Biochemist: What is the target, and where does the binder sit on it?

Structural biologist: It is a single-stranded DNA-binding protein from Rothia. The site consists mostly of strands, with a few adjoining loop residues. Every structure and outcome we discuss is computed rather than measured.

Biochemist: The target sequence is: MTLAPIAGFIGTDIQMQDTETSTVARFRVGSTDRYRNAQGDWVERETFWVTCQAWGSLARRIHREVKKGDGVLLLGRWEQSNYEQDGQRKSARFVTVEHIGLDMAIPDRTERQAAPPTQPPAQQEAAPAANAEVENPL

The starting binder is: SEDEEFLEEDVYFFGENNRKEIKKSGGKITPRIKRRLMRFLKNMGLDFSEERIIKAFERYLKSQ

Predicted structure:
């Protein structure tokens, strides 16, 4: 059994909702490749968007700890919801998250945009939250 | 478009996870359901008109 790896940025707020039996979180992750062009400039490819869901205590932890703009690495399973609308069969694909973490290669939002603090953060060794990044068109 | 596909998927998700409130309202879109749906979709990164959102939700309701 193989989990699907996804690396990218949280592109939405984390929407959390209680169900009859559990809690679900829903959000989108944008994954954007970059390459160097002939002039040596970094150019972004089209963003690949993935709808993600998480359940239970993981959903609550994500909602508490992860914000729009954070860089993340996750492992999950592709799933499909099938339904009917207007007499036509429809499907929705999403990833059910099993493991997720902040991508330490991405500086957090407070580090990239913060004004200098009144005292240095060097007293705390806890990692800051992940950052907002360059916006991509969809 | 991709945004229109996301709209349909998010409306389906919203409807499935709010069945109690929808059933309590007689299967109709109330002002509270509309406000919650529009906020949910905006927070999912979708920027559709109120008219388009209501039409999508009404299509969902007809399929139930």
């Amino acid at each position: 059994m193989t989990l699907a790896p996804i690396a990218g940025f949280i592109g939405t707020d984390i929407q959390m909702q209680d169900t009859e039996t559990s809690t679900v979180a829903r959000f989108r992750v944008g994954s954007t490749d970059r390459y160097r062009n002939a002039q040596g400039d970094w150019v972004e490819r089209e963003t690949f968007w993935v709808t993600c869901q998480a359940w239970g205590s993981l959903a609550r932890r994500i909602h508490r700890e992860v914000k729009k703009g954070d860089g993340v690495l996750l492992l999950g399973r592709w799933e499909q919801s099938n339904y009917e609308q207007d007499g036509q069969r429809k499907s929705a694909r999403f990833v059910t998250v099993e493991h997720i973490g902040l991508d330490m290669a991405i500086p957090d939002r407070t580090e990239r945009q913060a004004a200098p603090p009144t005292q240095p953060p060097a007293q705390q060794e806890a990692a800051p939250a992940a950052n907002a990044e360059v916006e991509n068109p969809l | 478009s991709e945004d229109e596909e996301f709209l349909e998927e998010d409306v389906y998700f919203f409807g499935e996870n709010n069945r109690k409130e929808i059933k309590k309202s007689g299967g109709k879109i109330t002002p509270r359901i509309k406000r919650r749906l529009m906020r949910f979709l905006k927070n999912m990164g979708l920027d559709f008109s109120e008219e388009r959102i209501i039409k999508a939700f009404e299509r969902y309701l007809k399929s139930q």

The first step makes the replacement E16K in binder helix 1. What happens?

Structural biologist: It is expected to reduce affinity greatly, and no reliable pose emerges. Binder Glu16 has no lasting target contact, so lost contacts cannot explain the effect of this charge reversal. The starting design remains the parent, meaning the best so far, on which each step builds.

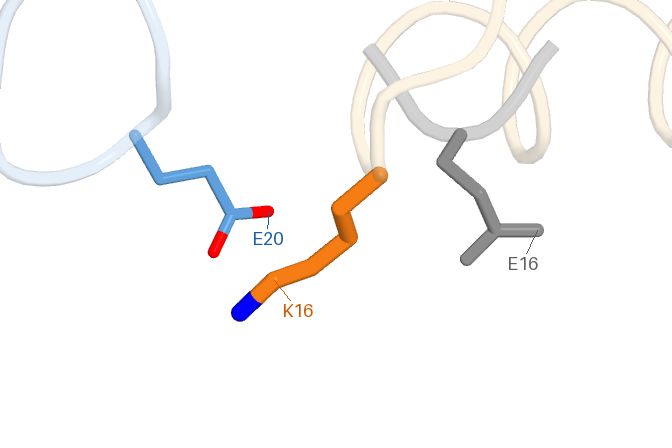
E16K laid onto the parent's pose near target Glu20, with the old side chain gray, the new one orange and target residues blue. In every panel, a dashed line is a polar contact in that particular model; only those that persist from model to model count as bonds in the text.

Biochemist: What about F6R, Y12H and K24R together, all in helix 1?

Structural biologist: They are expected to reduce affinity. Binder Phe6 rests against target Arg28 and Trp49, whereas Arg6 loses the tryptophan and brings its positive charge near Arg28. Binder His12 lies against target Tyr83 as Tyr12 does, and position 24 makes no steady contact either way. Repulsion is plausible, but this step cannot separate the replacements.

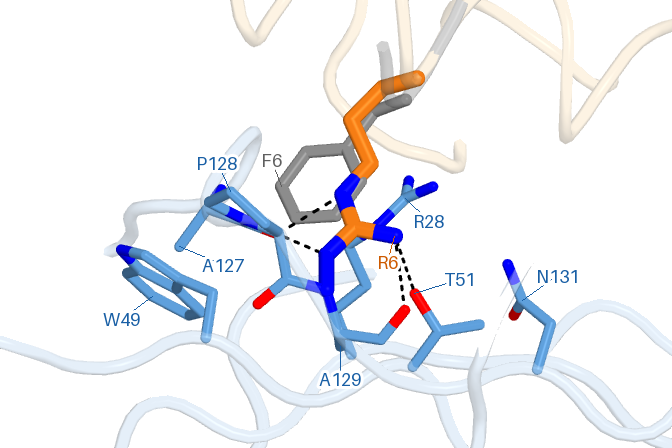
F6R near target Arg28, Trp49 and Thr51.

Biochemist: And F6R alone?

Structural biologist: A large reduction in affinity is expected. Here binder Arg6 touches both target Arg28 and Trp49, yet still puts like charges together. I infer that a neutral aromatic ring suits this spot because it covers both flat side chains without that repulsion.

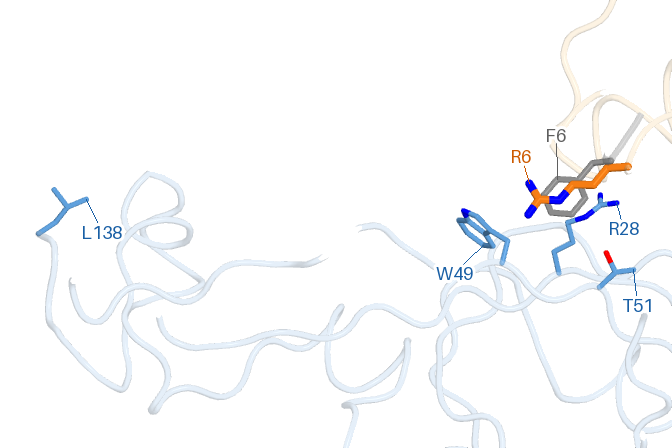
F6R beside target Arg28, Trp49 and Thr51.

Biochemist: How does R36K, in helix 2, fare?

Structural biologist: It is expected to reduce affinity sharply, with the binder's placement left uncertain. The charge is conserved and binder Arg36 has no persistent contact with the target, so the interface offers no explanation.

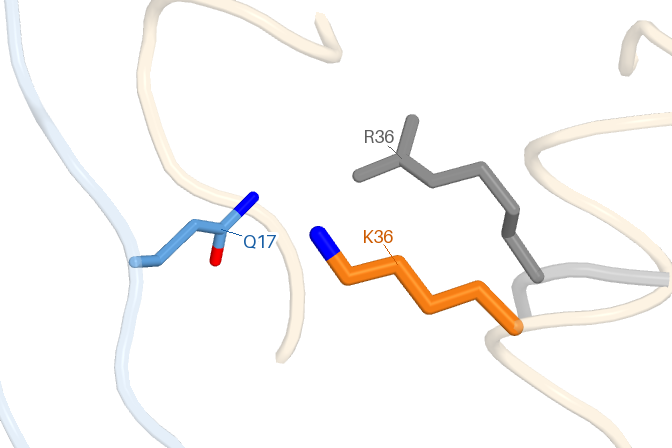
R36K laid onto the parent's pose near target Gln17.

Biochemist: Suppose F6R and Y12H come with K34R in helix 2?

Structural biologist: That combination is expected to reduce affinity greatly. Binder Arg6 lies against target Trp49 and the like-charged Arg28, His12 stays on target Tyr83, and neither residue at binder position 34 engages the target steadily. F6R alone does similar damage, so the others need not be at fault.

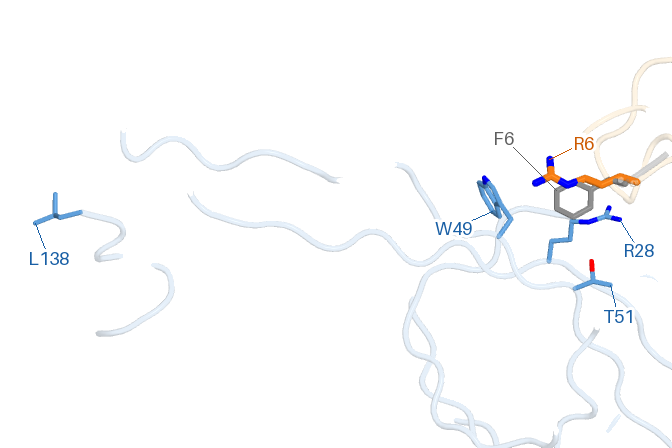
F6R with target Arg28, Trp49 and Thr51.

Biochemist: What does E8F do in helix 1?

Structural biologist: Affinity is expected to fall. Binder Glu8 touches target Gln85 and forms a salt bridge with target Lys90. Phe8 retains only the Gln85 contact, and the pose shifts. A ring apparently does not make up for the lost charge pair.

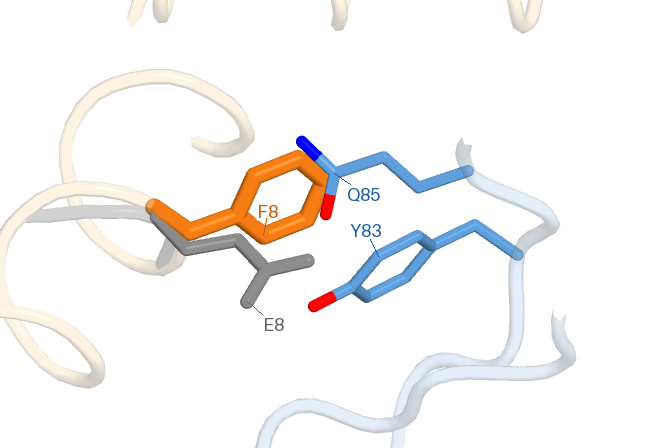
E8F near target Tyr83 and Gln85, with the old binder laid onto the new pose.

Biochemist: And F13Q, further along that helix?

Structural biologist: Expect a steep reduction in affinity. Binder Phe13 lies across target Val24, Arg26 and Gln53, and Gln13 loses the valine. Binder Glu8 gains a hydrogen bond to target Gln85, but binder Asn43 loses its packing against target Asp13, and binder Met44 its backbone hydrogen bond to target Arg28. The broad nonpolar ring probably covers Val24 and helps seat both helices.

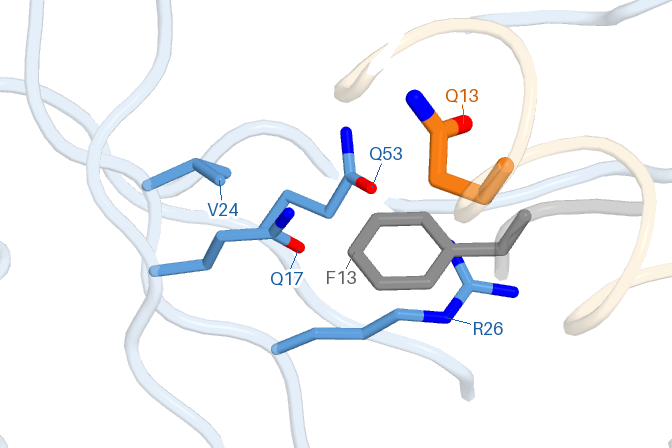
F13Q among target Gln17, Val24, Arg26 and Gln53.

Biochemist: What follows from E8P?

Structural biologist: It is expected to reduce affinity severely, and the complex cannot be modelled with confidence. Proline cannot reproduce binder Glu8's salt bridge to target Lys90. It also lacks the backbone amide hydrogen that a helix uses, so it may distort helix 1.

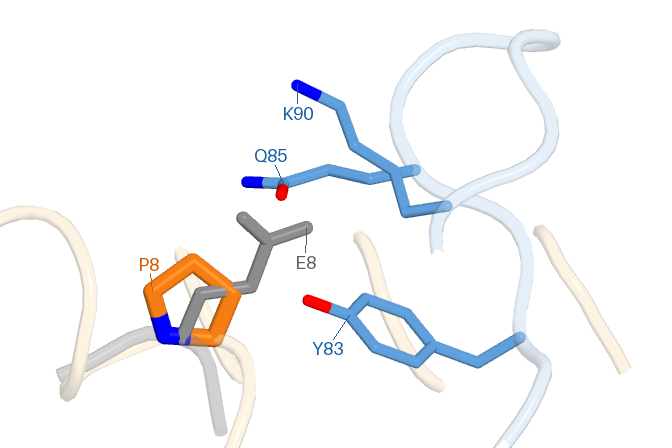
E8P near target Tyr83, Gln85 and Lys90.

Biochemist: How about F6Y and E8Y with M44Q in helix 2?

Structural biologist: Together they are expected to reduce affinity greatly, leaving no dependable pose. In the parent, binder Met44 nestles against target Gln15, Arg26, Phe27 and Arg28, where polar glutamine may fit poorly. The step also adds a hydroxyl to the ring facing target Arg28 and Trp49, and removes the charge paired with target Lys90. I cannot apportion the loss.

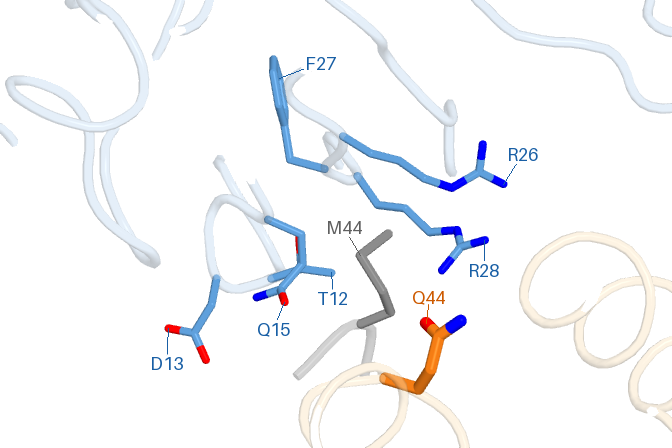
M44Q laid onto the parent's pose near target Gln15, Arg26, Phe27 and Arg28.

Biochemist: And F6D, E9Q and N18D, all in helix 1?

Structural biologist: Again a large drop in affinity is expected, with the pose in doubt. The parent's Phe6 covers target Arg28 and Trp49, its Glu9 touches target Ala92, and its Asn18 hydrogen-bonds to target Gln17. Aspartate at position 6 could complement the arginine but offers the tryptophan little surface. Any of these replacements might contribute.

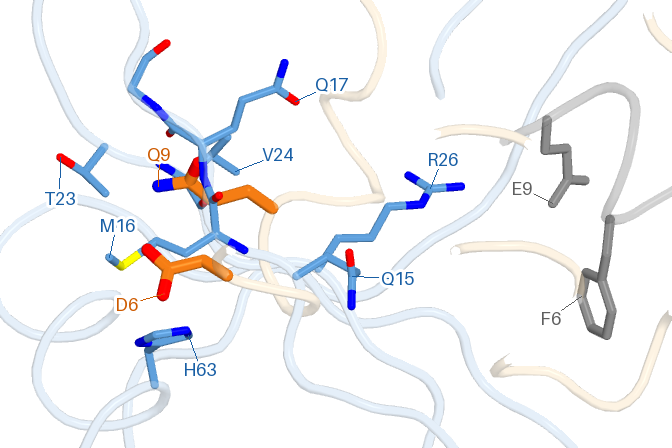
F6D and E9Q laid onto the parent's pose, with target residues including Gln17, Val24 and Arg26.

Biochemist: What is the effect of D10I, also in helix 1?

Structural biologist: It is expected to reduce affinity heavily, and no convincing pose is found. Binder Asp10 forms salt bridges with target Arg26 and Arg28. Isoleucine cannot do that, so it presumably leaves those neighboring positive charges without their partner.

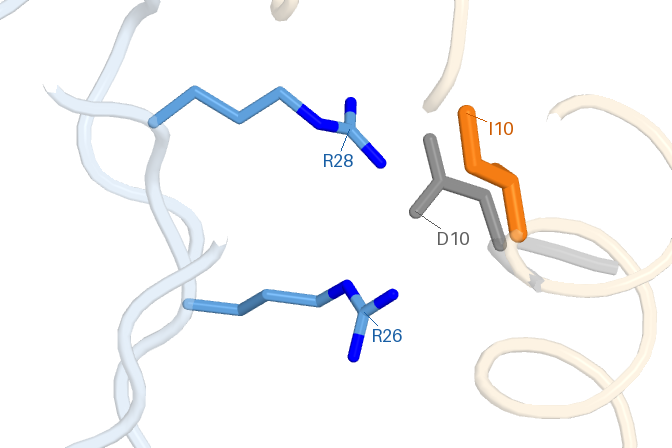
D10I laid onto the parent's pose beside target Arg26 and Arg28.

Biochemist: What if that helix takes E9M, D10V and K20F?

Structural biologist: Affinity is expected to be much reduced, and the binder's position is unresolved. In the parent, Glu9 meets target Ala92 and Lys20 only grazes target Glu20. Valine at binder position 10 removes the charge facing the target arginines, which echoes D10I, although its share is not isolated.

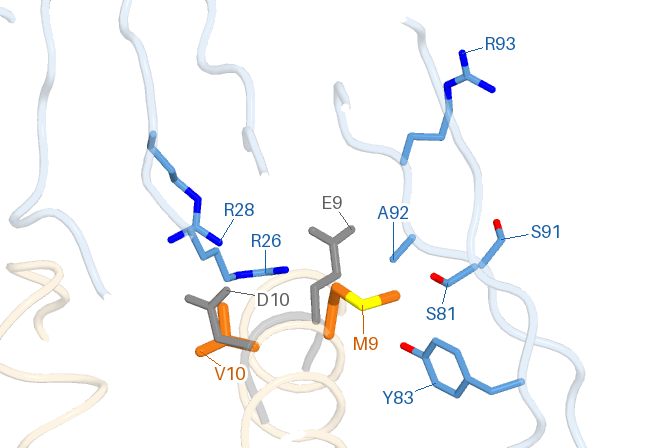
E9M and D10V laid onto the parent's pose near target Arg26, Arg28, Tyr83 and Ala92.

Biochemist: How does E8Y behave by itself?

Structural biologist: It is expected to reduce affinity. Binder Tyr8 touches target Gln85 but gives up Glu8's salt bridge to target Lys90, and binder Arg59 stops packing against Gln85. As with phenylalanine and proline, the missing negative charge is a likely cost.

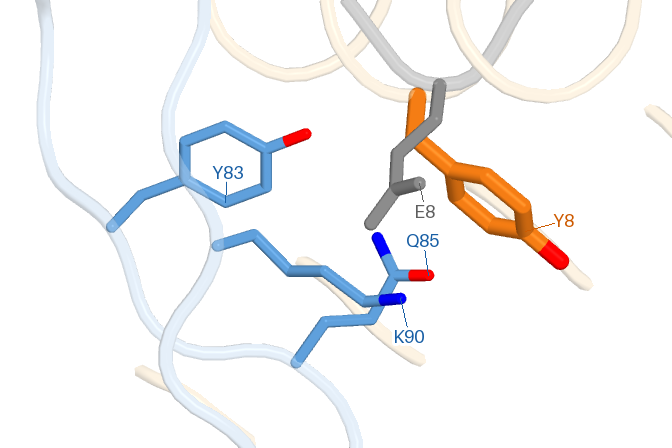
E8Y near target Tyr83, Gln85 and Lys90.

Biochemist: And R59A, in helix 3?

Structural biologist: Affinity is expected to stay about the same. Binder Arg59 lies against target Gln85 and Asp86 and forms a salt bridge with the latter, while Ala59 scarcely reaches either. That charge pair seems to contribute little overall, perhaps because water competes for it at the loop. The parent keeps its arginine.

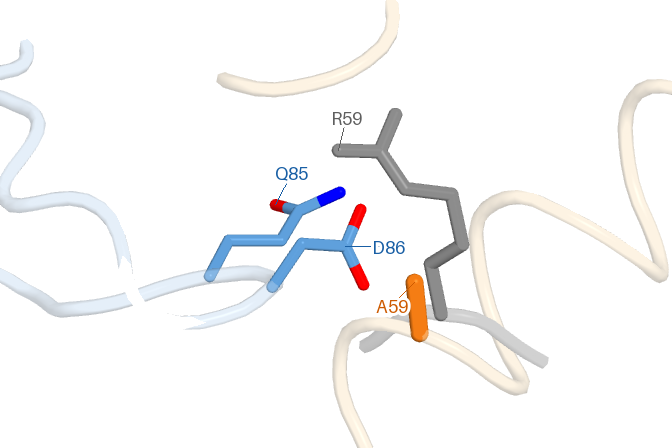
R59A beside target Gln85 and Asp86.

Biochemist: What comes of N43G in helix 2?

Structural biologist: This replacement is expected to enhance affinity. Binder Asn43 touches target Asp13 and Gln15, and its backbone hydrogen-bonds to the backbone of Asp13. Glycine keeps that bond and sheds the packing. Perhaps the lack of a side chain lets the backbones meet more comfortably. This design becomes the parent.

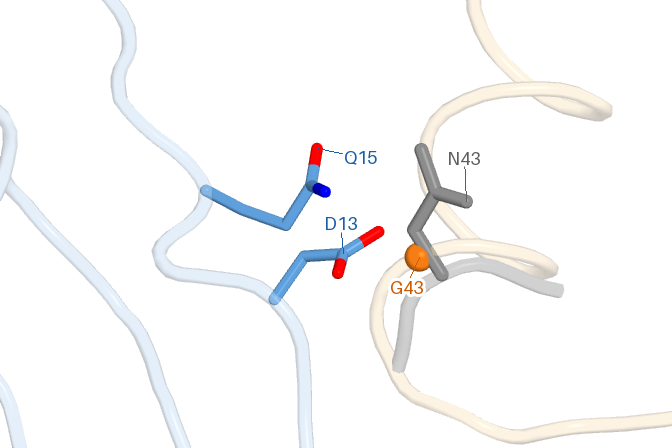
N43G next to target Asp13 and Gln15.

Biochemist: On that parent, what do F6R, D10E and Y12H do?

Structural biologist: They are expected to reduce affinity. Binder Arg6 loses target Trp49 and sits near the like-charged Arg28, while Glu10 pairs with target Arg26 but no longer with Arg28. Binder His12 maintains the contact with target Tyr83. Elsewhere, binder Asn17 picks up target Thr19, but Phe13 leaves target Gln53 and Arg59 stops packing on target Gln85. Poorer charge matching around Arg28 may be responsible.

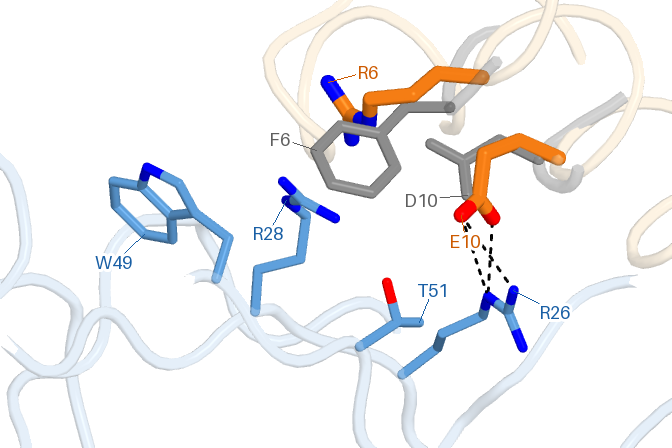
F6R and D10E near target Arg26, Arg28, Trp49 and Thr51.

Biochemist: And D10E on its own?

Structural biologist: A large reduction in affinity is expected. Binder Glu10 leans on target Arg26 and keeps that salt bridge, but loses the one to Arg28. Binder Asn17 gains target Thr19, while Phe6 loses target Trp49 and Phe13 loses target Gln53. The charge is unchanged, so the extra methylene seems to misplace the carboxylate and unsettle the nearby rings. The contacts do not explain why the previous combination suffers less.

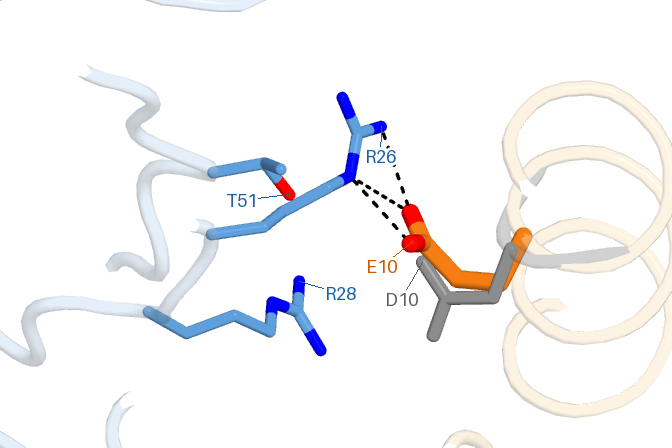
D10E beside target Arg26, Arg28 and Thr51.

Biochemist: What about E5R, Y12H and S25A in helix 1?

Structural biologist: Together they are expected to enhance affinity. Binder His12 takes over Tyr12's contact with target Tyr83, and positions 5 and 25 have no steady target contact before or after. Alanine generally favors helices more than serine does, and E5R removes an acid from a very acidic stretch, but the contacts do not explain the gain and no replacement can be credited alone. All three join Gly43 in the new parent.

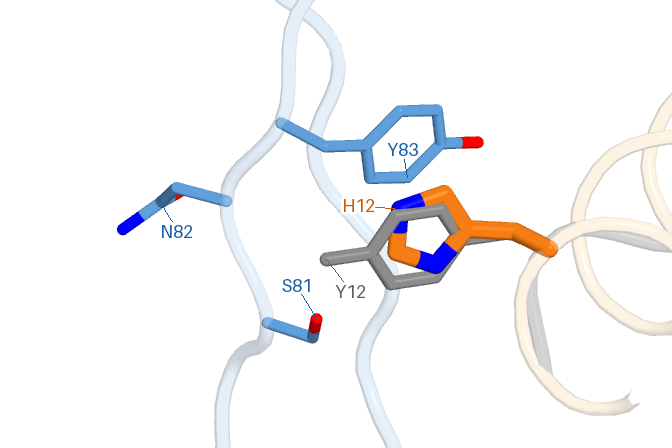
Y12H near target Ser81, Asn82 and Tyr83.

Biochemist: What happens with G43N, which restores the original residue?

Structural biologist: The reversal is expected to reduce affinity. Binder Asn43 regains its packing against target Asp13 and Gln15, and the backbone hydrogen bond persists. Glycine is thus favored in both backgrounds, suggesting that this extra contact costs more than it returns. Gly43 stays.

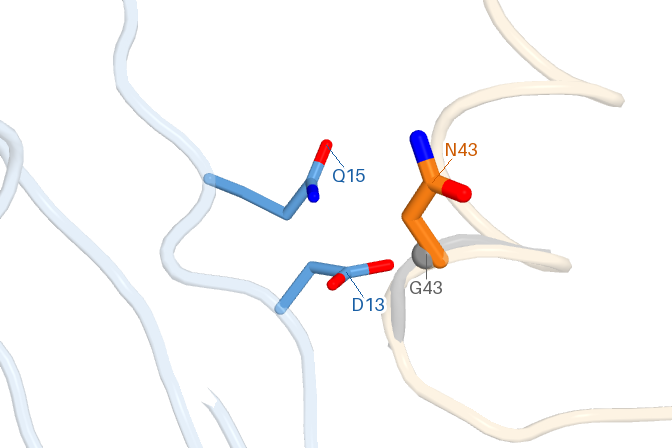
G43N next to target Asp13 and Gln15.

Biochemist: Which design is best overall?

Structural biologist: The one carrying E5R, Y12H, S25A and N43G. It is expected to enhance affinity greatly relative to the start, and its interface is predicted with confidence.

Its sequence is: SEDERFLEEDVHFFGENNRKEIKKAGGKITPRIKRRLMRFLKGMGLDFSEERIIKAFERYLKSQ

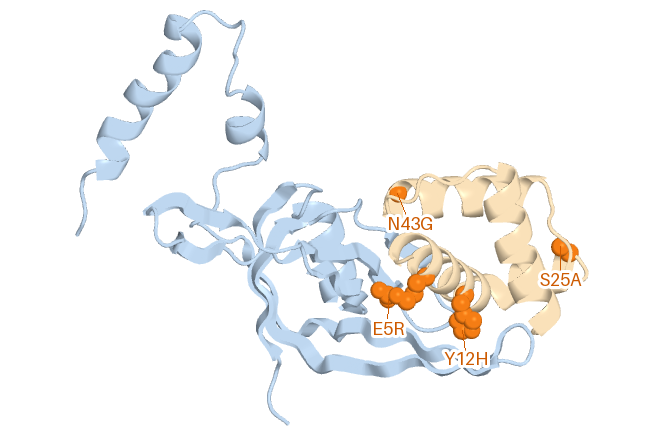
The final complex, with the target pale blue, the binder pale orange and the side chains that differ from the start as orange spheres.

Biochemist: So what does this target want from a binder?

Structural biologist: The predictions favor a short acid, binder Asp10, bridging target Arg26 and Arg28, with aromatic rings on either side: Phe6 against target Arg28 and Trp49, and Phe13 across target Gln17, Val24, Arg26 and Gln53. They also favor binder Glu8 paired with target Lys90, and glycine at position 43, where the backbone bonds to target Asp13.

Binder Met44 and Phe40 supply nonpolar packing around target Gln15 and Arg26, and binder Asn18 hydrogen-bonds to target Gln17, though none is changed in isolation. Tyrosine and histidine at position 12 both meet target Tyr83, and binder Arg59's salt bridge appears dispensable.

The predictions argue against a positive charge at binder position 6, a longer acid or nonpolar residue at 10, a ring or proline at 8, and glutamine at 13. They also disfavor lysine at 16 or 36, so a position without target contacts is not necessarily free to change.